The target was an Rrf2 family transcriptional regulator from Holophagaceae.

Target sequence: MPIFSLSVFYAFRTLGHLRGPGEGWVRVEILSERTAAPGPFLAKVLQALQKAGVVDSLRGRNGGFRLRVAPTGLPLAAIVDALDGTGWRHACLLGVGTCTGRAGCPAEACCRDLRDKLVAELERLTVADLGPILAAAPLQEAAVQMGA

Starting nanobody, numbered sequentially along the chain: DVQLVESGGGLVQAGGSLRLSCAASGFTSDIVVDYWGRQAPGKGREWVSGIDVSSGSTAYASSVKGRFTISRDNAKNTLYLQMNNLKPEDTALYYCVKASEYEDDSGNYYKSTRYWGQGTQVTVSS

In silico complex, binder last:
Amino acid sequence: MPIFSLSVFYAFRTLGHLRGPGEGWVRVEILSERTAAPGPFLAKVLQALQKAGVVDSLRGRNGGFRLRVAPTGLPLAAIVDALDGTGWRHACLLGVGTCTGRAGCPAEACCRDLRDKLVAELERLTVADLGPILAAAPLQEAAVQMGA
Amino acid sequence: DVQLVESGGGLVQAGGSLRLSCAASGFTSDIVVDYWGRQAPGKGREWVSGIDVSSGSTAYASSVKGRFTISRDNAKNTLYLQMNNLKPEDTALYYCVKASEYEDDSGNYYKSTRYWGQGTQVTVSS
Repeated sequence: MPIFSLSVFYAFRTLGHLRGPGEGWVRVEILSERTAAPGPFLAKVLQALQKAGVVDSLRGRNGGFRLRVAPTGLPLAAIVDALDGTGWRHACLLGVGTCTGRAGCPAEACCRDLRDKLVAELERLTVADLGPILAAAPLQEAAVQMGA
Repeated sequence: DVQLVESGGGLVQAGGSLRLSCAASGFTSDIVVDYWGRQAPGKGREWVSGIDVSSGSTAYASSVKGRFTISRDNAKNTLYLQMNNLKPEDTALYYCVKASEYEDDSGNYYKSTRYWGQGTQVTVSS
């Protein structure tokens, strides 16, 4: 099971292929081909990011999507916030609920430390890092739940 | 030699307004984007708003969209955040970030350097 929602999973695979606001637009069909993501689902993810103010869209045959600011200005945590809200920052890593530090949780300290490190890394990494990551780690088939 | 100094924080009643400034000096790198982040007590850093230096294009976190406005004054090398209709959940240390990009030696990808301010406290009372 991925740590993040399916939308975040595909956002991370997709946003590295987008360009900044002074550059050209990228059509969803091109992004679908490059990411092996179903076009209609990817369009929904990109529309959610557009509503969240992360990307711009332009209709028409010369349109598509692009980032609203340069990639280095968009920490990956901001992308997760845009798609899933901020609850992931406090979620139980075992998936059973929200981690409130209540007494009696045997995993509390370890889960807090791991979650805090994850949050810190997603604040350190930006959309600018997604391209190099994808270049170093070739795409594998997405979890079969999207295209199968 | 790069310095970012935030100012304009303070205590304000809910529904009120504040304007934050981030004065920058000592920059010799090509900055491509500025942004504001915030850190509430006991929480990680949260991205708030960014502005692209060359195009002026802006982006906002959903929690602040419609209430906050980011802007730049290039002549003064100053970044601003106008915060309206403030809520108690906006209480945080607000910091500015300026980021540069450049290609590495191989020309295969961009690297970035981010410069961070120390932050200015905003406290919104109910």

Every structure and outcome below reflects a computed prediction of the interface, not a laboratory measurement.

## Trial 1: Ala99Ile

Predicted affinity for the target fell sharply after Ala99Ile, with the starting design as the reference. Ala99, in the binder's CDR3 loop, had rested against target Thr72, and with isoleucine the binder could not be placed reliably. The site probably had room for a methyl group but not for a larger, branched side chain.

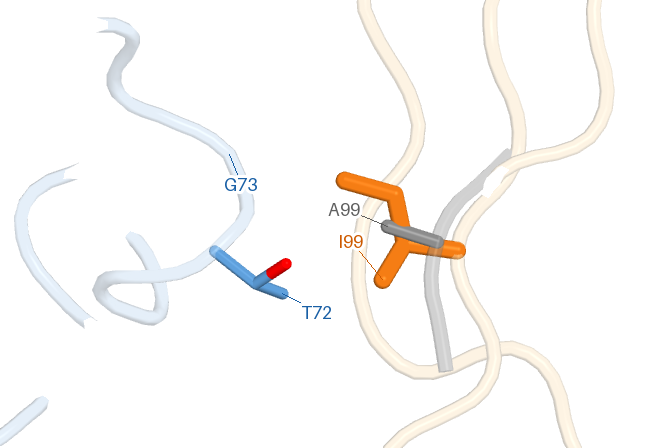
Ala99Ile overlaid on the reference pose near target Thr72 and Gly73, with the old side chain gray, the new one orange and target residues blue. Each close-up shows one of several predicted models, with close polar atoms joined by dashes; the discussion ignores those that don't recur across predictions.

## Trial 2: Thr58Tyr

In brief, the prediction for Thr58Tyr was much worse. Thr58 in CDR2 had hydrogen-bonded through its backbone to target Arg68, whereas the variant had no dependable pose. Tyrosine offers the same backbone groups, so its bulky ring was the likelier problem.

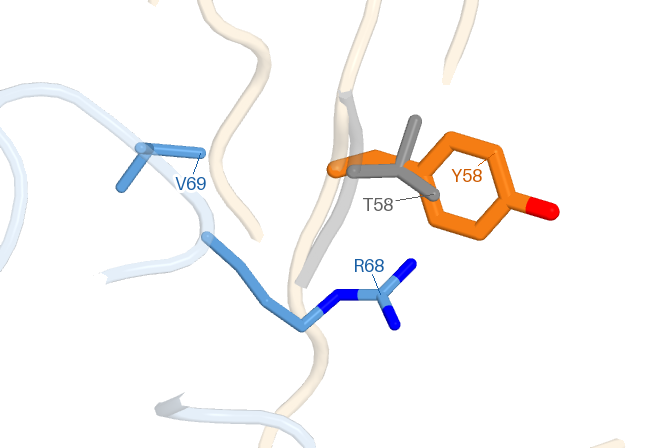
Thr58Tyr beside target Arg68 and Val69.

## Trial 3: Asp52Ser

As far as modelled binding went, Asp52Ser was highly detrimental. Asp52 in CDR2 had lain against target Pro21 and Val69 and hydrogen-bonded to the backbone of target Ala70. No convincing complex emerged with serine, which may have been too short to fill this site.

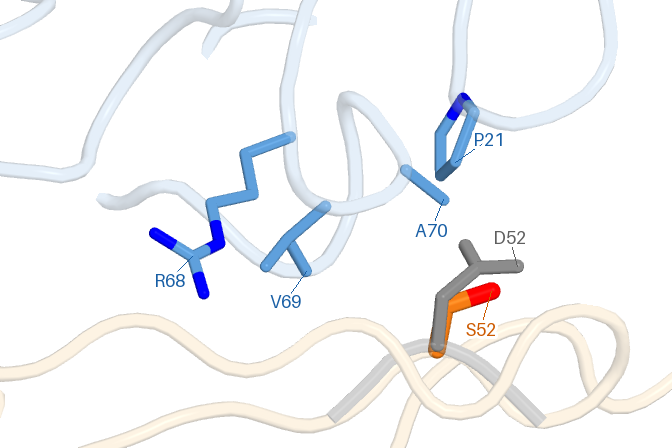
Asp52Ser among target Pro21, Arg68, Val69 and Ala70.

## Trial 4: Ser57Tyr + Ala59Gln

Following Ser57Tyr + Ala59Gln, computed affinity dropped steeply. In CDR2, Ser57 had touched target Pro21 and hydrogen-bonded to the backbone of target Arg68, while Ala59 only grazed the surface. The variant's pose was uncertain. Two larger side chains may have crowded the interface, but their effects could not be separated.

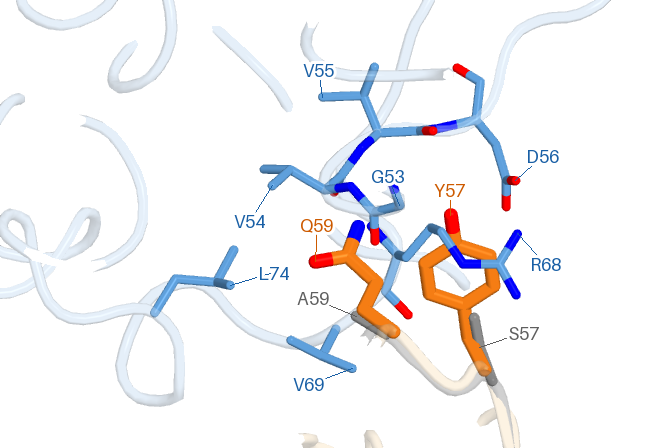
Ser57Tyr + Ala59Gln overlaid on the reference pose near target Gly53, Arg68, Val69 and Leu74.

## Trial 5: Val33Leu

Put simply, Val33Leu was predicted to be far worse. Val33 in CDR1 had nestled against target Val69, Ala70, Thr72 and Gly73, and leucine left no well-defined complex. Both residues are hydrophobic, which suggested that shape mattered against this target loop.

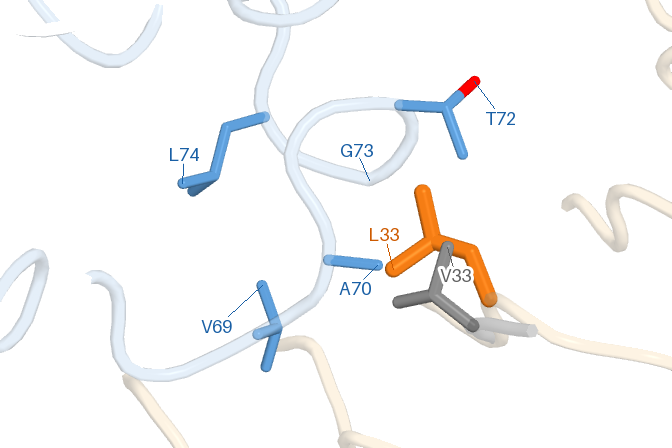
Val33Leu overlaid on the reference pose near target Val69, Ala70, Thr72 and Gly73.

## Trial 6: Asp52Glu

For predicted binding, Asp52Glu was very harmful. Glutamate kept the hydrogen bond to target Ala70 and the contact with target Pro21, but leaned on Ala70 instead of target Val69. Binder Val32, Lys43 and Ser55 also lost contacts. Since the charge was unchanged, the extra methylene probably disturbed the fit.

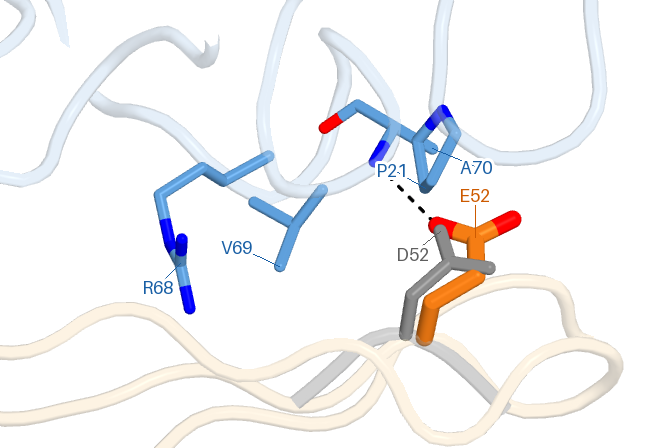
Asp52Glu among target Pro21, Arg68, Val69 and Ala70.

## Trial 7: Gly50Ser

Expected affinity increased after Gly50Ser. Gly50 in CDR2 had scarcely reached target Val69, whereas serine packed against target Val69 and Gly73 and hydrogen-bonded to the latter's backbone. Binder Trp47 gained a backbone hydrogen bond to target Glu123, although binder Tyr35 and Lys43 lost contacts. A small polar side chain apparently filled a gap beside the target's main chain. This variant became the reference.

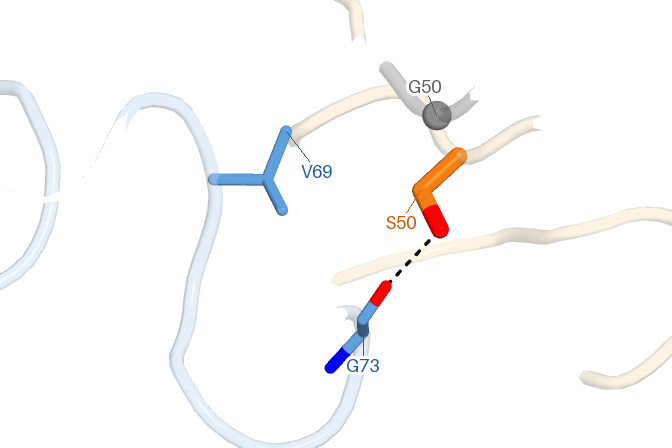
Gly50Ser beside target Val69 and Gly73.

## Trial 8: Val33Asn

The computed verdict on Val33Asn was much worse. Asparagine still met target Thr72 and Gly73 but traded target Val69 for Ala70, and binder Ser112 stopped packing against target Thr72. An amide is costly to bury without hydrogen-bond partners. Together with the leucine result, this suggested a site suited to a compact, nonpolar residue.

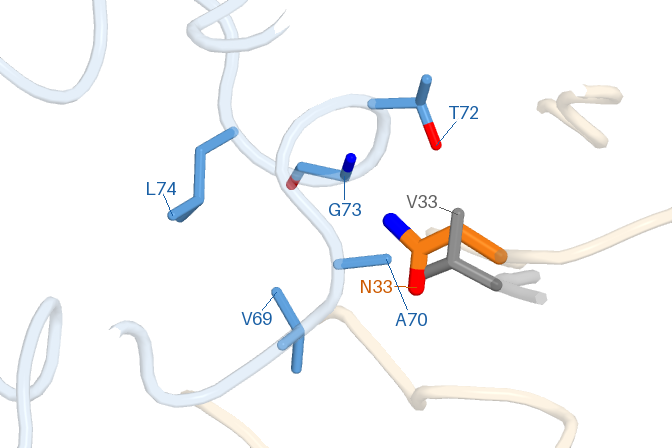
Val33Asn near target Val69, Ala70, Thr72 and Gly73.

## Trial 9: Asp52Phe

In terms of modelled binding, Asp52Phe was severely detrimental. Aspartate had combined close packing with a hydrogen bond to target Ala70, but phenylalanine gave no trustworthy pose. Its ring lacks hydrogen-bonding groups and was probably too large as well.

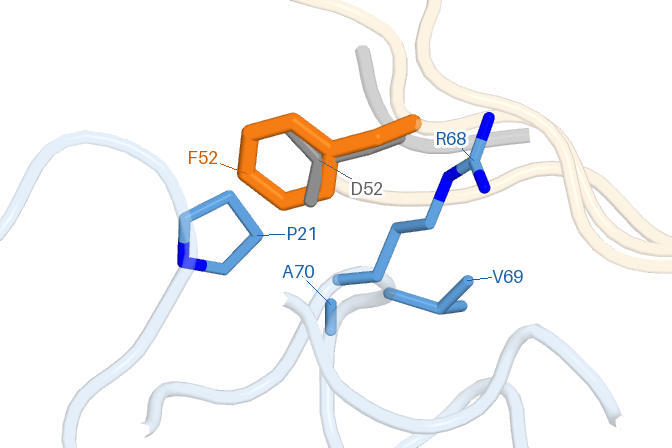
Asp52Phe among target Pro21, Arg68, Val69 and Ala70.

## Trial 10: Tyr109Trp

Predicted affinity was roughly maintained after Tyr109Trp. At this CDR3 position, either ring lay against target Gly131, Pro132 and Ala135. The patch seemed to accept both aromatic residues, with the larger finding no new partner, and the reference kept tyrosine.

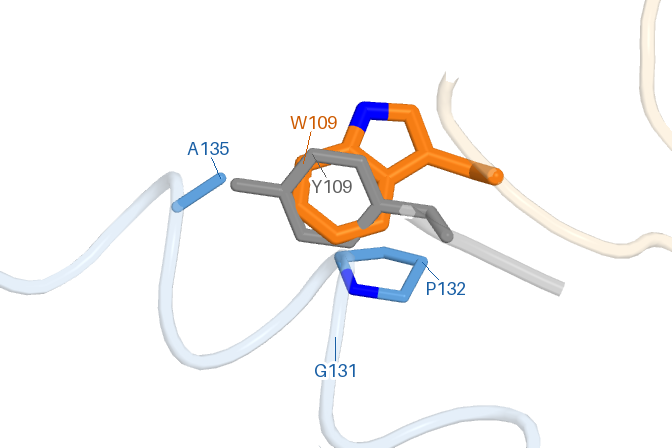
Tyr109Trp beside target Gly131, Pro132 and Ala135.

## Trial 11: Ser50Asn + Arg114Glu

In short, Ser50Asn + Arg114Glu was predicted to be far worse. Ser50 had hydrogen-bonded to the backbone of target Gly73, and Arg114 in CDR3 to that of target Arg124, despite the two arginines' like charges. Glutamate could in principle have relieved that repulsion, yet no reliable pose resulted. Crowding by asparagine, loss of arginine's hydrogen bond, or both may have been responsible.

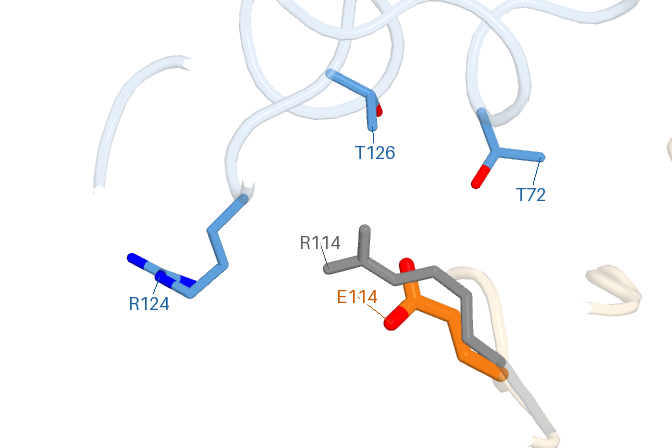
Arg114Glu overlaid on the reference pose near target Thr72, Arg124 and Thr126.

## Trial 12: Asp52Ser

As for expected binding, Asp52Ser, now alongside Ser50, was again highly detrimental. Serine preserved the hydrogen bond to target Ala70 but gave up packing against target Pro21 and Val69. Binder Ser57 lost its hydrogen bond to target Arg68, while binder Trp47 and Ala59 gained contacts. A hydrogen bond alone was apparently insufficient at position 52.

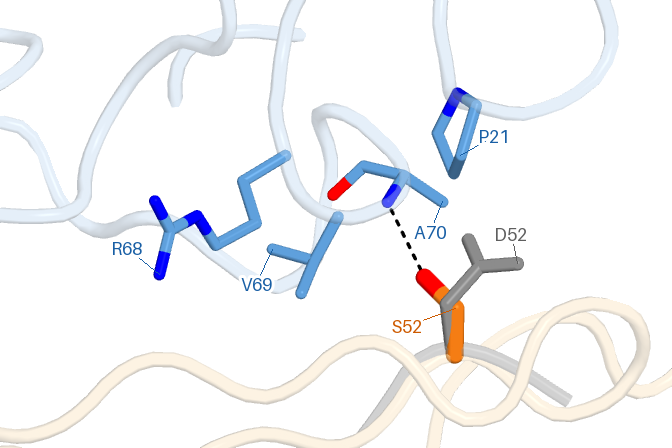
Asp52Ser beside target Pro21, Arg68, Val69 and Ala70.

## Trial 13: Ser54Leu + Ala59Trp

Computed affinity decreased greatly with Ser54Leu + Ala59Trp. In CDR2, Ser54 had made no consistent contact and Ala59 only faint ones. The binder now adopted a different pose, with Leu54 against target His90 and Trp59 against target Val119, Ala120 and Glu123. The larger hydrophobic residues thus found partners, but apparently at the expense of a better arrangement.

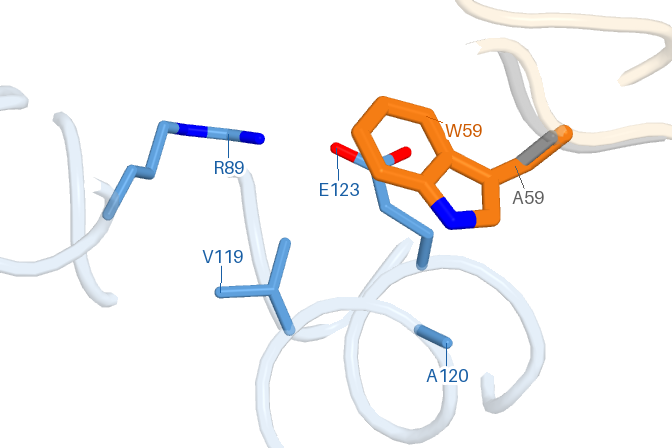
Ala59Trp near target Arg89, Val119, Ala120 and Glu123, with the reference binder overlaid on the new pose.

## Trial 14: Val32Trp

Summed up, the prediction for Val32Trp was much worse. Val32 in CDR1 had touched target Ala70, and tryptophan left the binder's placement unresolved. The indole probably needed more space than this target loop allowed.

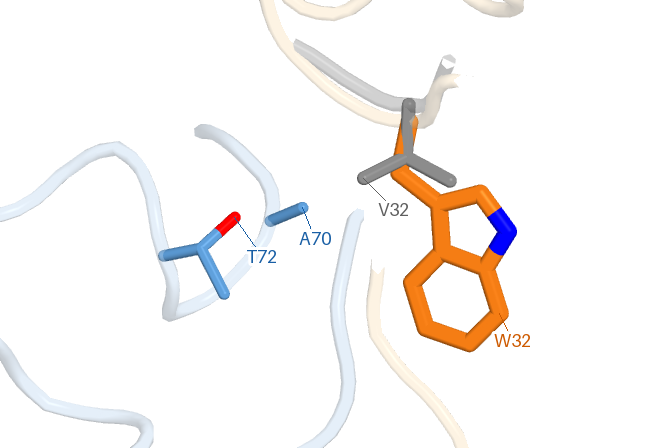
Val32Trp beside target Ala70 and Thr72.

## Trial 15: Thr58Gly

As far as predicted binding went, Thr58Gly was beneficial. Glycine retained the backbone hydrogen bond to target Arg68, and binder Ser57 switched from hydrogen-bonding with that residue to packing against it. Binder Ser50 lost contact with target Val69, and binder Arg114 no longer held its charge near target Arg124. Given the tyrosine result, less bulk or more flexibility may have helped CDR2 settle. The swap joined Gly50Ser in the reference.

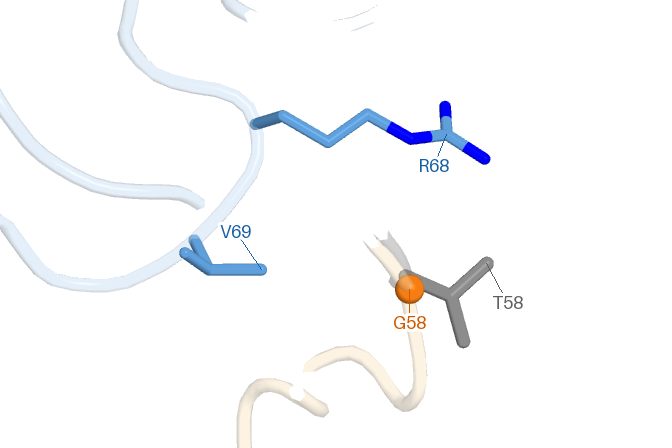
Thr58Gly beside target Arg68 and Val69.

## Trial 16: Asp52Gly + Ser55Leu

After Asp52Gly + Ser55Leu, modelled affinity fell sharply. Both original CDR2 residues had touched target Pro21, and the variant had no credible pose. Removing Asp52 was a plausible cause, given the earlier swaps there, but leucine was not tested alone.

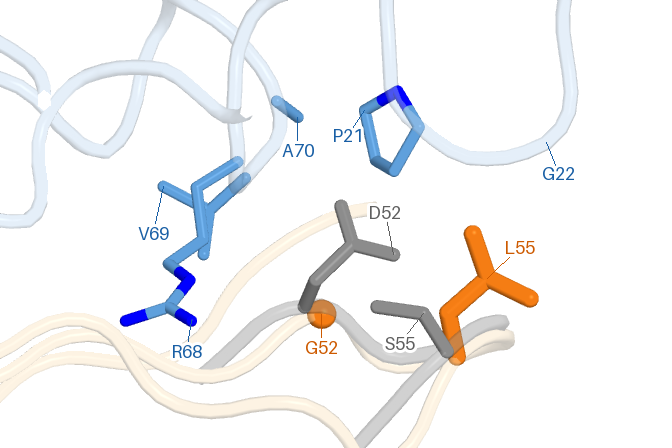
Asp52Gly + Ser55Leu near target Pro21, Gly22, Arg68, Val69 and Ala70.

## Trial 17: Tyr35Met + Ser55Asn

In a word, the prediction for Tyr35Met + Ser55Asn was better. Tyr35 in CDR1 had only brushed target Thr72, and methionine lightly touched target Thr72 and Gly73. Asn55 rested on target Pro21 as serine had. These similar contacts did not explain the gain, and neither swap could be credited alone. Both entered the reference.

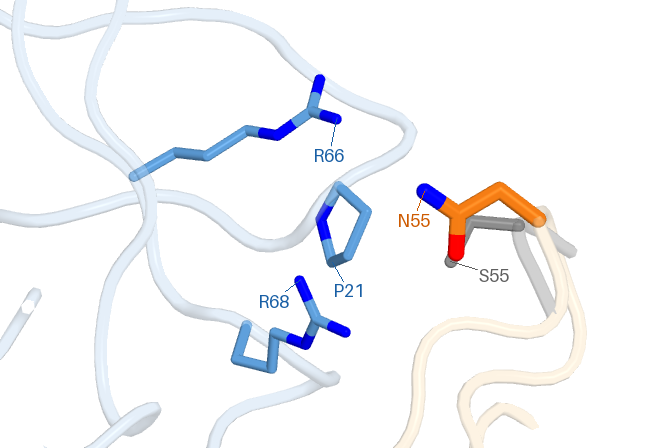
Ser55Asn near target Pro21, Arg66 and Arg68.

## The resulting design

The best design carried Tyr35Met + Gly50Ser + Ser55Asn + Thr58Gly. It was predicted to bind far better than the starting nanobody, and its interface was modelled with confidence.

Final sequence: DVQLVESGGGLVQAGGSLRLSCAASGFTSDIVVDMWGRQAPGKGREWVSSIDVSNGSGAYASSVKGRFTISRDNAKNTLYLQMNNLKPEDTALYYCVKASEYEDDSGNYYKSTRYWGQGTQVTVSS

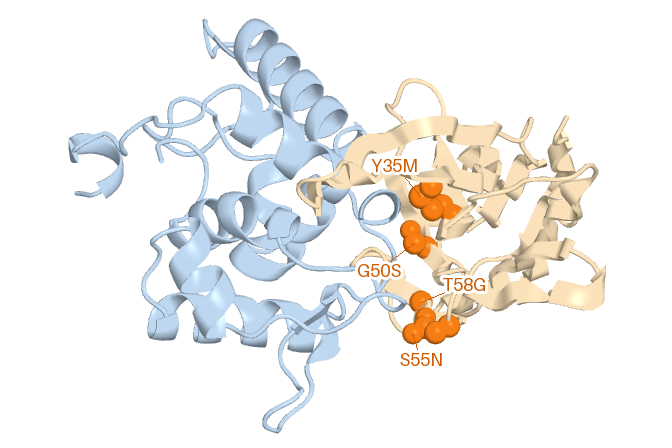
The final complex, with the target pale blue, the binder pale orange and the side chains that differ from the start as orange spheres.

## What the target wants from a binder

The predictions favored a close fit to target Pro21 and the stretch from target Arg68 to Pro75, with hydrogen bonds to the target's backbone. In the binder's CDR2, they favored a small polar serine at position 50, aspartate over every alternative tried at 52, and glycine at 58, where the backbone made the bond. In CDR1, they favored compact, nonpolar valines at 32 and 33. Met35 and Asn55 were supported only as a pair.

Around this core in the final model, binder Trp47 lay against target Pro75 and Ala78, binder Lys111 formed a salt bridge with target Asp129, and binder Glu101 and Arg114 hydrogen-bonded to target Thr72, although none was varied alone. Binder position 109 accepted either tyrosine or tryptophan.

The predictions argued against lengthening, shortening or otherwise replacing binder Asp52, putting an amide at 33, or adding bulk at 32, 33, 58 or 99. Both paired swaps that enlarged binder position 59 were also strongly disfavored.